An antibody Fv against iron(II) transport protein A

A lone tryptophan marks the site that this antibody Fv covers on bacterial iron(II) transport protein A. Around it lie small aliphatic residues, several charged side chains and the target's N-terminal strand.

Target sequence: MREVLPLDKLDEGEKGKVVDIVGGKGFRMRLVQLGIIPGVEVKIAKSAVLGCPLMVEVNNARIALGRGVASRIWVEKIE

Starting design: VH: QVQLVETGGGLVQPGGSLRLSCEASEIIINDNVITWVRQAPGKGLEWVSLIIHRLPPFLSDSLKGRFTVSRDNSKNTMNLEMNSLRAGDTAVYYCARGNSDLGLGMDVWGQGTTVTVSS VL: AIQLTQSPSSLSASVGDRVTITCQATHDIRKYVNWYQQKPGKAPKLLIYDASNLHTGVPSRFSGSGFGTTFTFTISSLQPEDIATYFCHQGLNNLVIFGPGTKVEIK

Co-folded model of the target and the binder:
Amino acid sequence: MREVLPLDKLDEGEKGKVVDIVGGKGFRMRLVQLGIIPGVEVKIAKSAVLGCPLMVEVNNARIALGRGVASRIWVEKIE
Amino acid sequence: QVQLVETGGGLVQPGGSLRLSCEASEIIINDNVITWVRQAPGKGLEWVSLIIHRLPPFLSDSLKGRFTVSRDNSKNTMNLEMNSLRAGDTAVYYCARGNSDLGLGMDVWGQGTTVTVSS
Amino acid sequence: AIQLTQSPSSLSASVGDRVTITCQATHDIRKYVNWYQQKPGKAPKLLIYDASNLHTGVPSRFSGSGFGTTFTFTISSLQPEDIATYFCHQGLNNLVIFGPGTKVEIK
């Protein structure tokens, strides 16, 4: 069975392929502008700590995501 | 407020079939994480199946081939089709909502529906 | 695959006693364990999520801790209404896994 989880639950250095984004059209459009859409690979560069955002790599760019935003992005974990 | 109600349990002979339904109110099945969990008399909790939003359903590997999961968006229900039933399927069947803000903790449970497989 | 074990499988304690239950995972699940209370004939009730956070309305005598593979659930002062079976649950992903449960009784 494939492992599916919210992006903020991936550990540092882990990768996932986006399978679903939970939110309204405006929210999804803002993620599209960051290159975050279904089928795209995302890697956790630094895990979130209290007061600090989660750092992810998308298309060789490092992007800061708040925990609330990351928790709405569901991914299939890549081995 | 948020409510889940299971129906469809009953007494069935080995080899028989049953259809269970979990009807949700105040939440939409396709926007939530909903699970079927069963509990045999005097035993622990056993996962049966899971729906995550609009994704294809997930089913426990041991139950594939006998059970199937579907949803009916017009009735806002998650359904469990159970076939080739055997004594080991005797249990209370619960549906429950996993809450993403609470660690996917199941914060809403139905009352359960009892399935008894007896010859 | 990830499995959860619990110890003890059952315990008997006096009112006012401190009760501790352990949940062990076969793989690192970081903080992603939840705890439930189940009274006979009832559905489980969520008590603790993400190892240590109390769910709304849960009495403060309940607590949890742990990270990685070993997690503890504690009742600081056992009350008669705490007679129940307690389950841990791995909340990391779509793989819904429960511990076998710990039955708590009053002496």
């Amino acid at each position: 069975m494939r492992e599916v989880l919210p992006l903020d639950k991936l550990d540092e250095g882990e990768k996932g392929k986006v399978v679903d984004i939970v939110g309204g059209k405006g929210f999804r459009m803002r993620l599209v502008q960051l290159g975050i859409i279904p089928g795209v690979e995302v890697k956790i560069a630094k895990s979130a700590v209290l007061g600090c955002p989660l750092m992810v790599e998308v298309n060789n760019a490092r992007i800061a995501l708040g925990r609330g935003v990351a928790s709405r992005i569901w991914v299939e974990k890549i081995e | 407020q948020v409510q889940l109600v299971e129906t469809g349990g009953g007494l069935v002979q080995p080899g028989g079939s049953l259809r269970l339904s979990c009807e949700a109110s105040e939440i939409i099945i396709n926007d939530n994480v909903i699970t079927w969990v069963r509990q045999a008399p005097g035993k622990g909790l056993e996962w049966v199946s899971l729906i995550i939003h609009r994704l294809p359903p997930f089913l426990s590997d041991s139950l594939k081939g006998r059970f199937t999961v579907s949803r009916d968006n017009s009735k806002n229900t998650m359904n469990l089709e159970m076939n080739s039933l055997r004594a080991g399927d005797t249990a209370v069947y619960y549906c429950a909502r996993g809450n993403s803000d609470l660690g996917l903790g199941m914060d809403v449970w139905g009352q359960g529906t009892t399935v008894t497989v007896s010859s | 695959a990830i499995q959860l074990t619990q110890s003890p499988s059952s315990l008997s304690a006096s009112v006012g006693d401190r009760v501790t239950i352990t949940c062990q995972a076969t793989h690192d699940i970081r903080k992603y364990v939840n705890w439930y209370q189940q009274k006979p004939g009832k559905a489980p009730k969520l008590l603790i999520y993400d190892a240590s956070n109390l769910h709304t309305g849960v009495p403060s005598r309940f607590s949890g801790s742990g990270f990685g593979t070993t997690f503890t659930f504690t009742i600081s002062s056992l009350q008669p209404e705490d007679i129940a079976t307690y389950f841990c649950h791995q909340g990391l992903n779509n793989l819904v896994i429960f511990g076998p449960g710990t039955k708590v009784e009053i002496k």

All structures here are predicted, and every verdict on binding is calculated from their interfaces, not measured. Numbering is sequential along each chain. Antibody residues carry the prefix VH or VL, and unprefixed residues belong to the target.

In the starting model, VH V33, VH I52, VH H53 and VH L104 surround the tryptophan, W74, while CDR-L3 runs along the target from M1 to K9. Each variant is built on the best design so far, the incumbent, and compared with it.

The first variant, VL L92->Q, replaces a CDR-L3 leucine that rests against L5 and K9. Computed binding is about the same, and the starting design stays. Glutamine gives up L5 but hydrogen bonds to the K9 backbone, apparently an even trade.

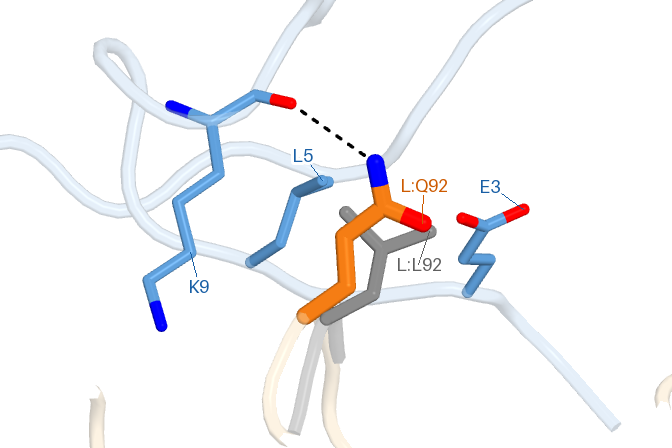
VL L92->Q is shown with E3, L5 and K9, the old side chain in gray, the new one in orange and target residues in blue. These views use one predicted model apiece and draw its polar contacts as dashes; only those that persist from model to model count as bonds in the text.

VL G91->E changes the neighboring glycine, whose backbone hydrogen bonds to K9. Predicted affinity is far lower. No reliable pose emerges, so the cause is uncertain, but there may be no room for a long side chain, even one opposite in charge to K9.

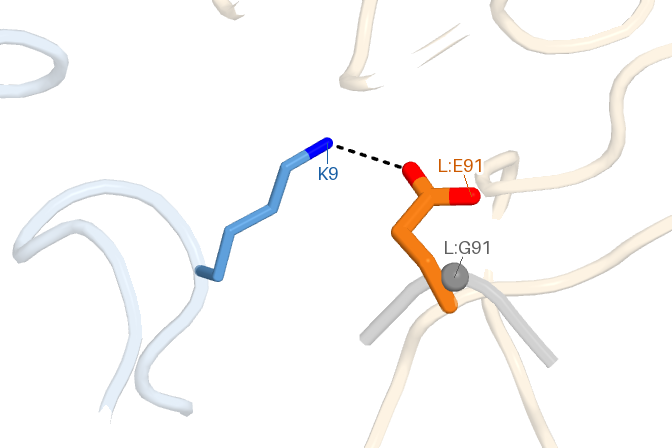
VL G91->E is shown with K9.

VL L92->G removes the side chain lying against L5 and K9. The modelled interface deteriorates. Glycine only grazes L5, P6 and K9, and the bond from VL G91 to K9 disappears, although VL L95 gains contact with E3. A side chain here probably both covers the target and steadies the loop.

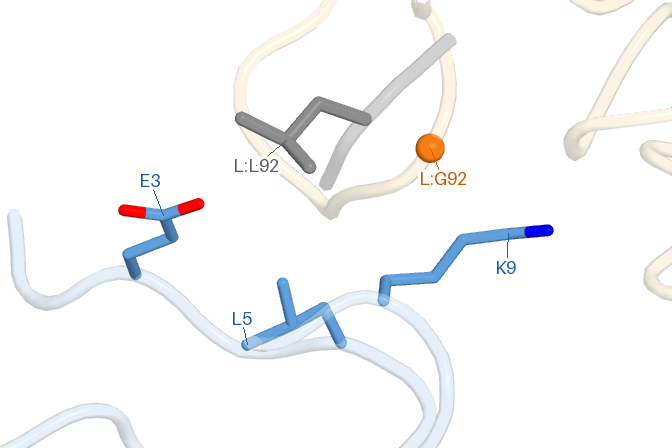
VL L92->G is shown with E3, L5 and K9.

VL N93->Y puts an aromatic ring in place of an asparagine that touches E3 and hydrogen bonds to it. The variant is predicted to bind much more weakly. It cannot be placed with confidence, perhaps because tyrosine is too bulky to sit beside the target strand.

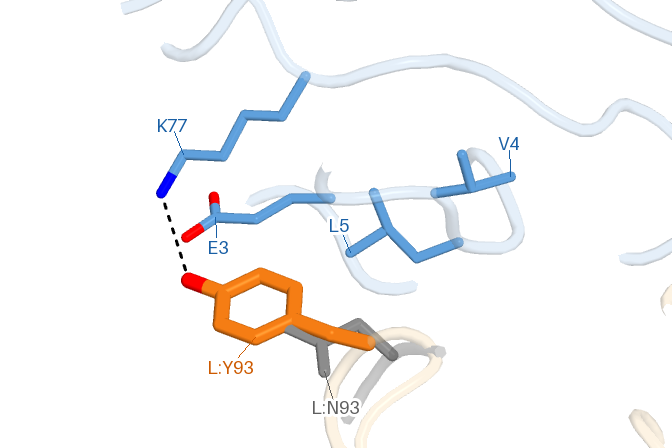
VL N93->Y is shown with E3, V4, L5 and K77.

VL N93->S shortens the same partner of E3. Computed binding goes up, and this variant becomes the incumbent. Serine keeps both the hydrogen bond and the packing, and VL L95 now reaches E3 too. The smaller residue may let the loop settle more closely in this pose.

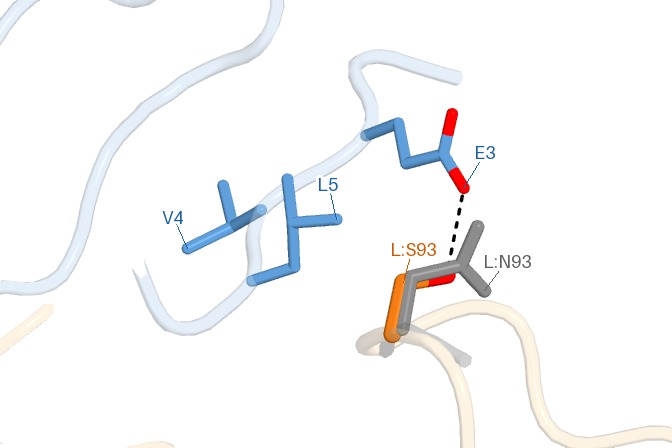
VL N93->S is shown with E3, V4 and L5.

VH S100->P alters a CDR-H3 residue that only brushes W74. Predicted affinity is essentially unchanged, so serine stays. Proline makes the same marginal contact, which suggests that the loop tolerates the restraint without profiting from it.

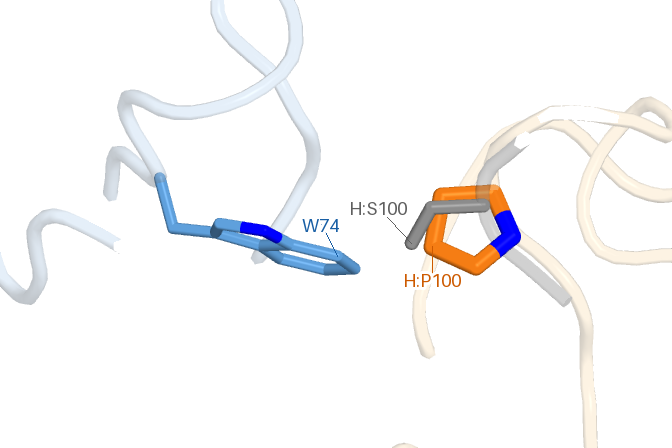
VH S100->P is shown with W74.

VH L55->M + VH L104->P + VL L95->Y replaces three leucines, the first touching V19, the second W74, and the third M1 and E3. The combination is computed to be strongly unfavorable. In a shifted pose, methionine meets V4, V19 and W74, and tyrosine lies along M1 to E3, bonding to the M1 backbone. Proline leaves W74 and hardly reaches K9. Losing leucine from the tryptophan is a plausible cost, but the three effects cannot be separated.

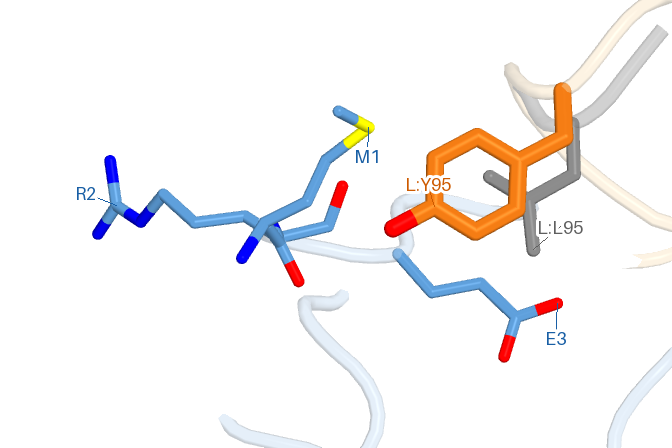
VL L95->Y is shown with M1, R2 and E3.

VL R30->Y + VL S93->Y + VL N94->I changes a group of polar contacts. The CDR-L1 arginine pairs with D11 and bonds to the K9 backbone, the serine bonds to E3, and the asparagine bonds to the backbone of R2 and V4. Computed binding drops steeply, and no trustworthy pose is found. Tyrosine at VL 93 is already damaging alone, so the share of the other replacements is unknown.

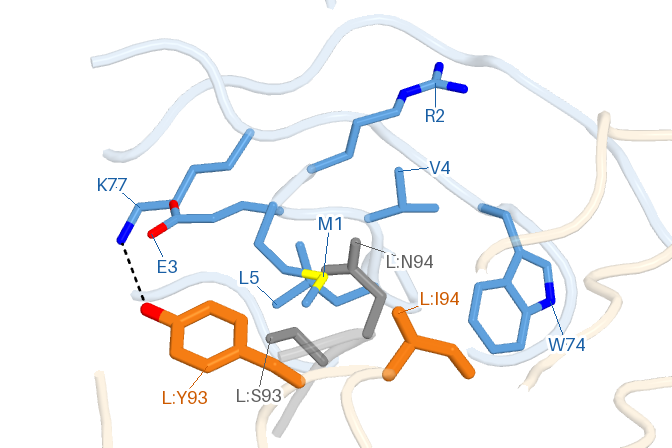
VL S93->Y + VL N94->I is shown with M1 to L5, W74 and K77.

VL L92->K brings a positive charge to the position beside L5 and K9. This variant is predicted to bind more tightly and becomes the incumbent. Lysine retains both contacts and adds a salt bridge to D11. Nearby, VL S93 gains L5, and VL R30 exchanges its packing against D11 for a bond to the L10 backbone. The lysine's hydrocarbon stem seems to stand in for leucine while its tip reaches an acid.

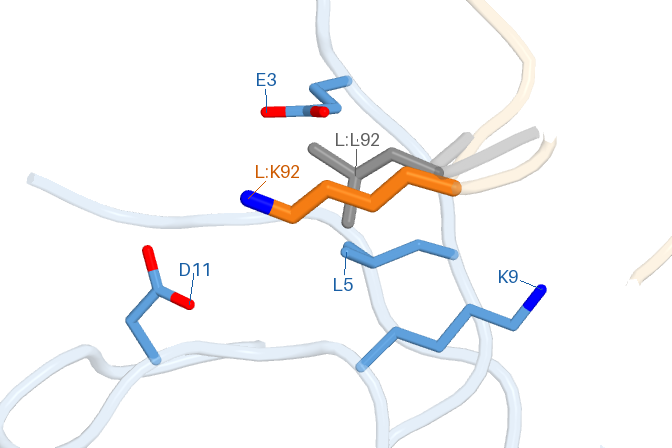
VL L92->K is shown with E3, L5, K9 and D11.

VH G98->A + VH S100->P + VL N94->E involves a glycine with no stable target contact, the serine at the edge of W74, and the asparagine bonded to R2 and V4. The modelled interface deteriorates sharply. Glutamate holds V4 but loses the R2 bond, VH W47 and VH F58 let go of M1, and VL L95 leaves E3. New VH contacts with V22 and K9 apparently fail to offset a loosened target N-terminus.

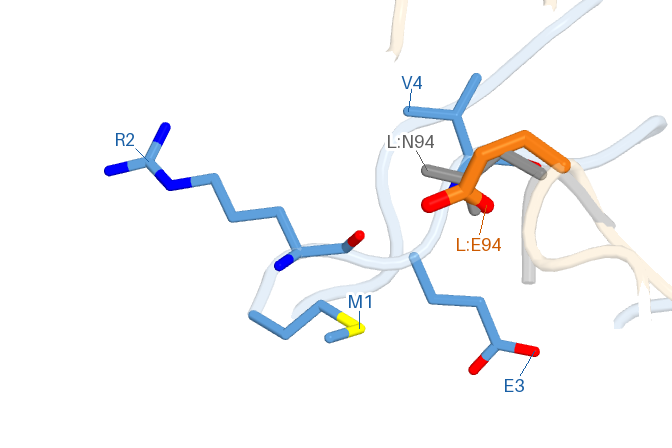
VL N94->E is shown with M1, R2, E3 and V4.

VL K92->R keeps the charge of the lysine that touches L5 and K9 and pairs with D11. Predicted affinity is lower. Arginine keeps the packing, bonds to the K9 backbone and pairs with both D11 and E14, but it approaches the positive K77. VL R30 and VL G91 also lose their hydrogen bonds to K9. Repulsion and disturbed neighbors probably outweigh the added salt bridge.

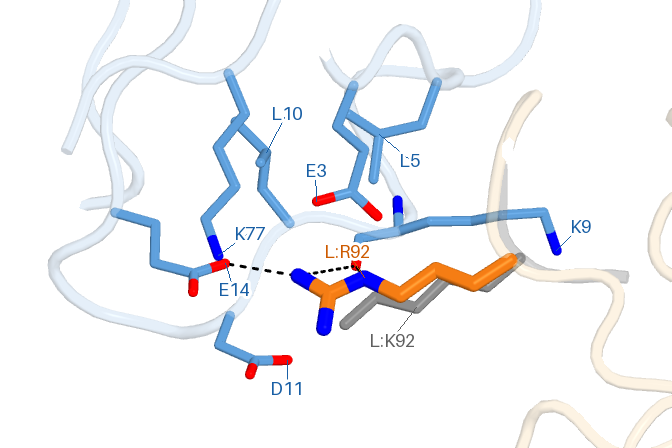
VL K92->R is shown with E3, L5, K9, L10, D11, E14 and K77.

VH H53->K + VH F58->Y + VL R30->G spans both chains. The histidine bonds to D20 and touches W74, the phenylalanine covers M1 and V4, and the arginine grips D11 and the backbone from D8 to L10. Computed binding goes far down. Tyrosine preserves the ring's contacts, but lysine, bonded to D20 through its backbone, sits against the like-charged R28. Glycine makes no lasting contact, and VL K92 loses D11 as well. Either change in charge could contribute, despite new VH packing around D20, V22 and G23.

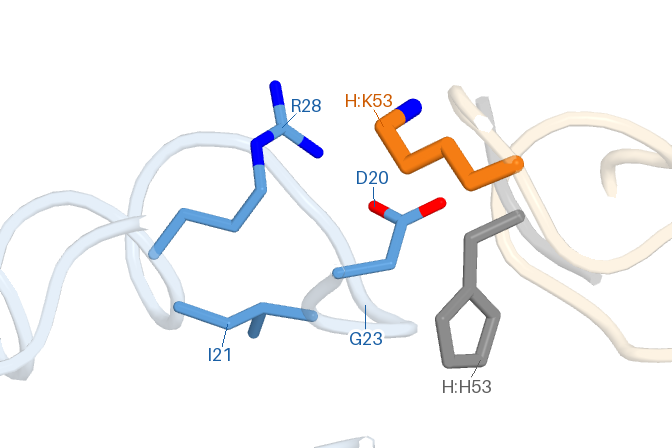
VH H53->K is shown with D20, I21, G23 and R28, with the old binder overlaid on the new pose.

VL N94->E now stands alone, replacing the asparagine that lies on E3 and V4 and bonds to the backbone of R2 and V4. It is computed to be highly unfavorable. The V4 bonds survive, but the R2 bond, the VH contacts with M1 and the bond from VL S93 to E3 are lost, while VH gains V22 and P6. An acid beside E3 may suit this pose poorly, which could also account for the earlier triple variant containing it.

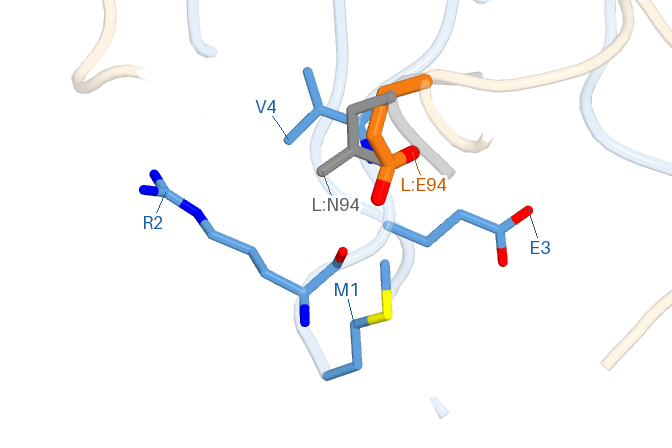
VL N94->E is shown beside M1, R2, E3 and V4.

VH I34->M + VL S93->N + VL N94->E changes a CDR-H1 residue with no steady contact, the serine touching E3 and L5, and the same asparagine bonded to R2 and V4. Predicted affinity is higher, and all three replacements pass into the incumbent. The pose shifts. VL E94 keeps its bonds to V4 but no longer presses on E3, while VL N93 bonds to E3 and touches L5. VH D31 gains G23 and G24, including a backbone hydrogen bond to G23, although VH W47 loses M1 and VH H53 gives up W74 and its earlier bond to D20.

Each VL replacement, taken alone, is the poorer choice in an earlier comparison. The new pose may accommodate the glutamate by easing it away from E3, but no single replacement can be credited.

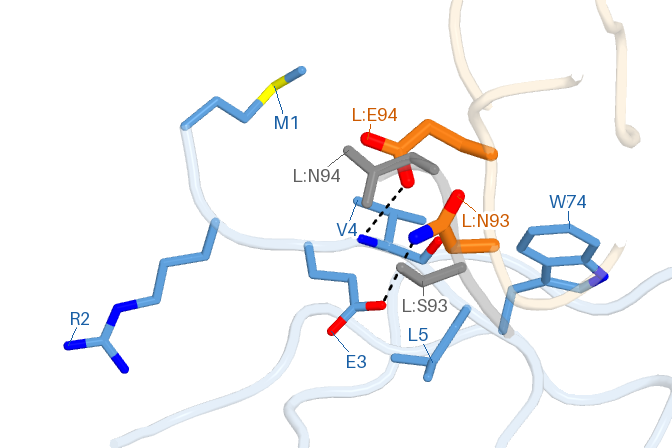
VL S93->N + VL N94->E is shown with M1 to L5 and W74.

VH L55->Y enlarges a CDR-H2 residue that now touches V19 and D20 and bonds to D20 through its backbone. Computed binding holds about level, and leucine stays. Tyrosine makes the same contacts, while VH R54 loses P38. A backbone bond asks little of the side chain, which may explain the tolerance.

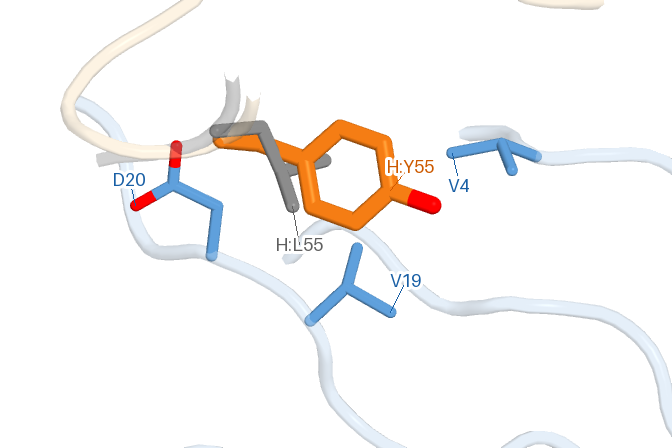
VH L55->Y is shown with V4, V19 and D20.

VH I52->Y enlarges another CDR-H2 residue, this one seated against D20 and W74. The variant is predicted to bind far more weakly. Tyrosine keeps both partners and adds V22, so the contacts do not explain the loss. Crowding beside the tryptophan is one possibility.

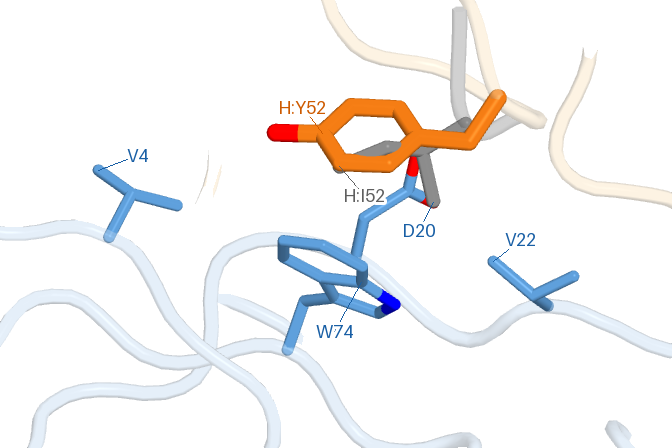
VH I52->Y is shown with V4, D20, V22 and W74.

The best design overall is therefore VH I34->M + VL L92->K + VL N94->E, with VL 93 back at its original asparagine. Its computed binding is far above that of the start, and its interface is predicted with confidence.

Final design: VH: QVQLVETGGGLVQPGGSLRLSCEASEIIINDNVMTWVRQAPGKGLEWVSLIIHRLPPFLSDSLKGRFTVSRDNSKNTMNLEMNSLRAGDTAVYYCARGNSDLGLGMDVWGQGTTVTVSS VL: AIQLTQSPSSLSASVGDRVTITCQATHDIRKYVNWYQQKPGKAPKLLIYDASNLHTGVPSRFSGSGFGTTFTFTISSLQPEDIATYFCHQGKNELVIFGPGTKVEIK

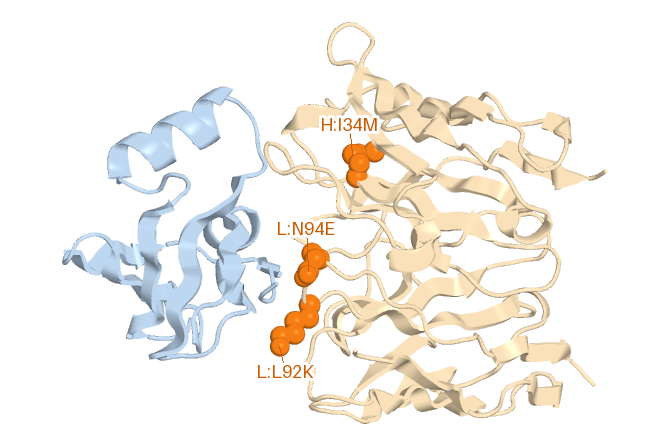
The whole final complex is shown with the target in pale blue, the binder in pale orange and the side chains that differ from the start as orange spheres.

The predictions favor a binder that surrounds W74 with aliphatic side chains, as VH V33, VH I52 and VH L104 do, and that anchors itself through backbone hydrogen bonds from CDR-H2 to D20, VH D31 to G23, VL G91 to K9 and VL 94 to V4. Complementary charges complete the final model, with VL R30 at D11, VH D31 at R28 and VH D101 at R72.

Along CDR-L3, they favor glycine at VL 91, a small hydrogen-bonding residue at VL 93, and lysine at VL 92, which covers L5 and reaches D11 or E3 according to the pose. At VL 94, glutamate is favored over asparagine only in the company of VL N93 and VH M34. They disfavor tyrosine at VH 52 or VL 93, glutamate at VL 91, and glycine or arginine at VL 92, as well as the tested combinations that remove VH L104 or VL R30. On this surface, added contacts alone are a poor guide to predicted affinity, and each side chain has to be judged together with its neighbors and the pose.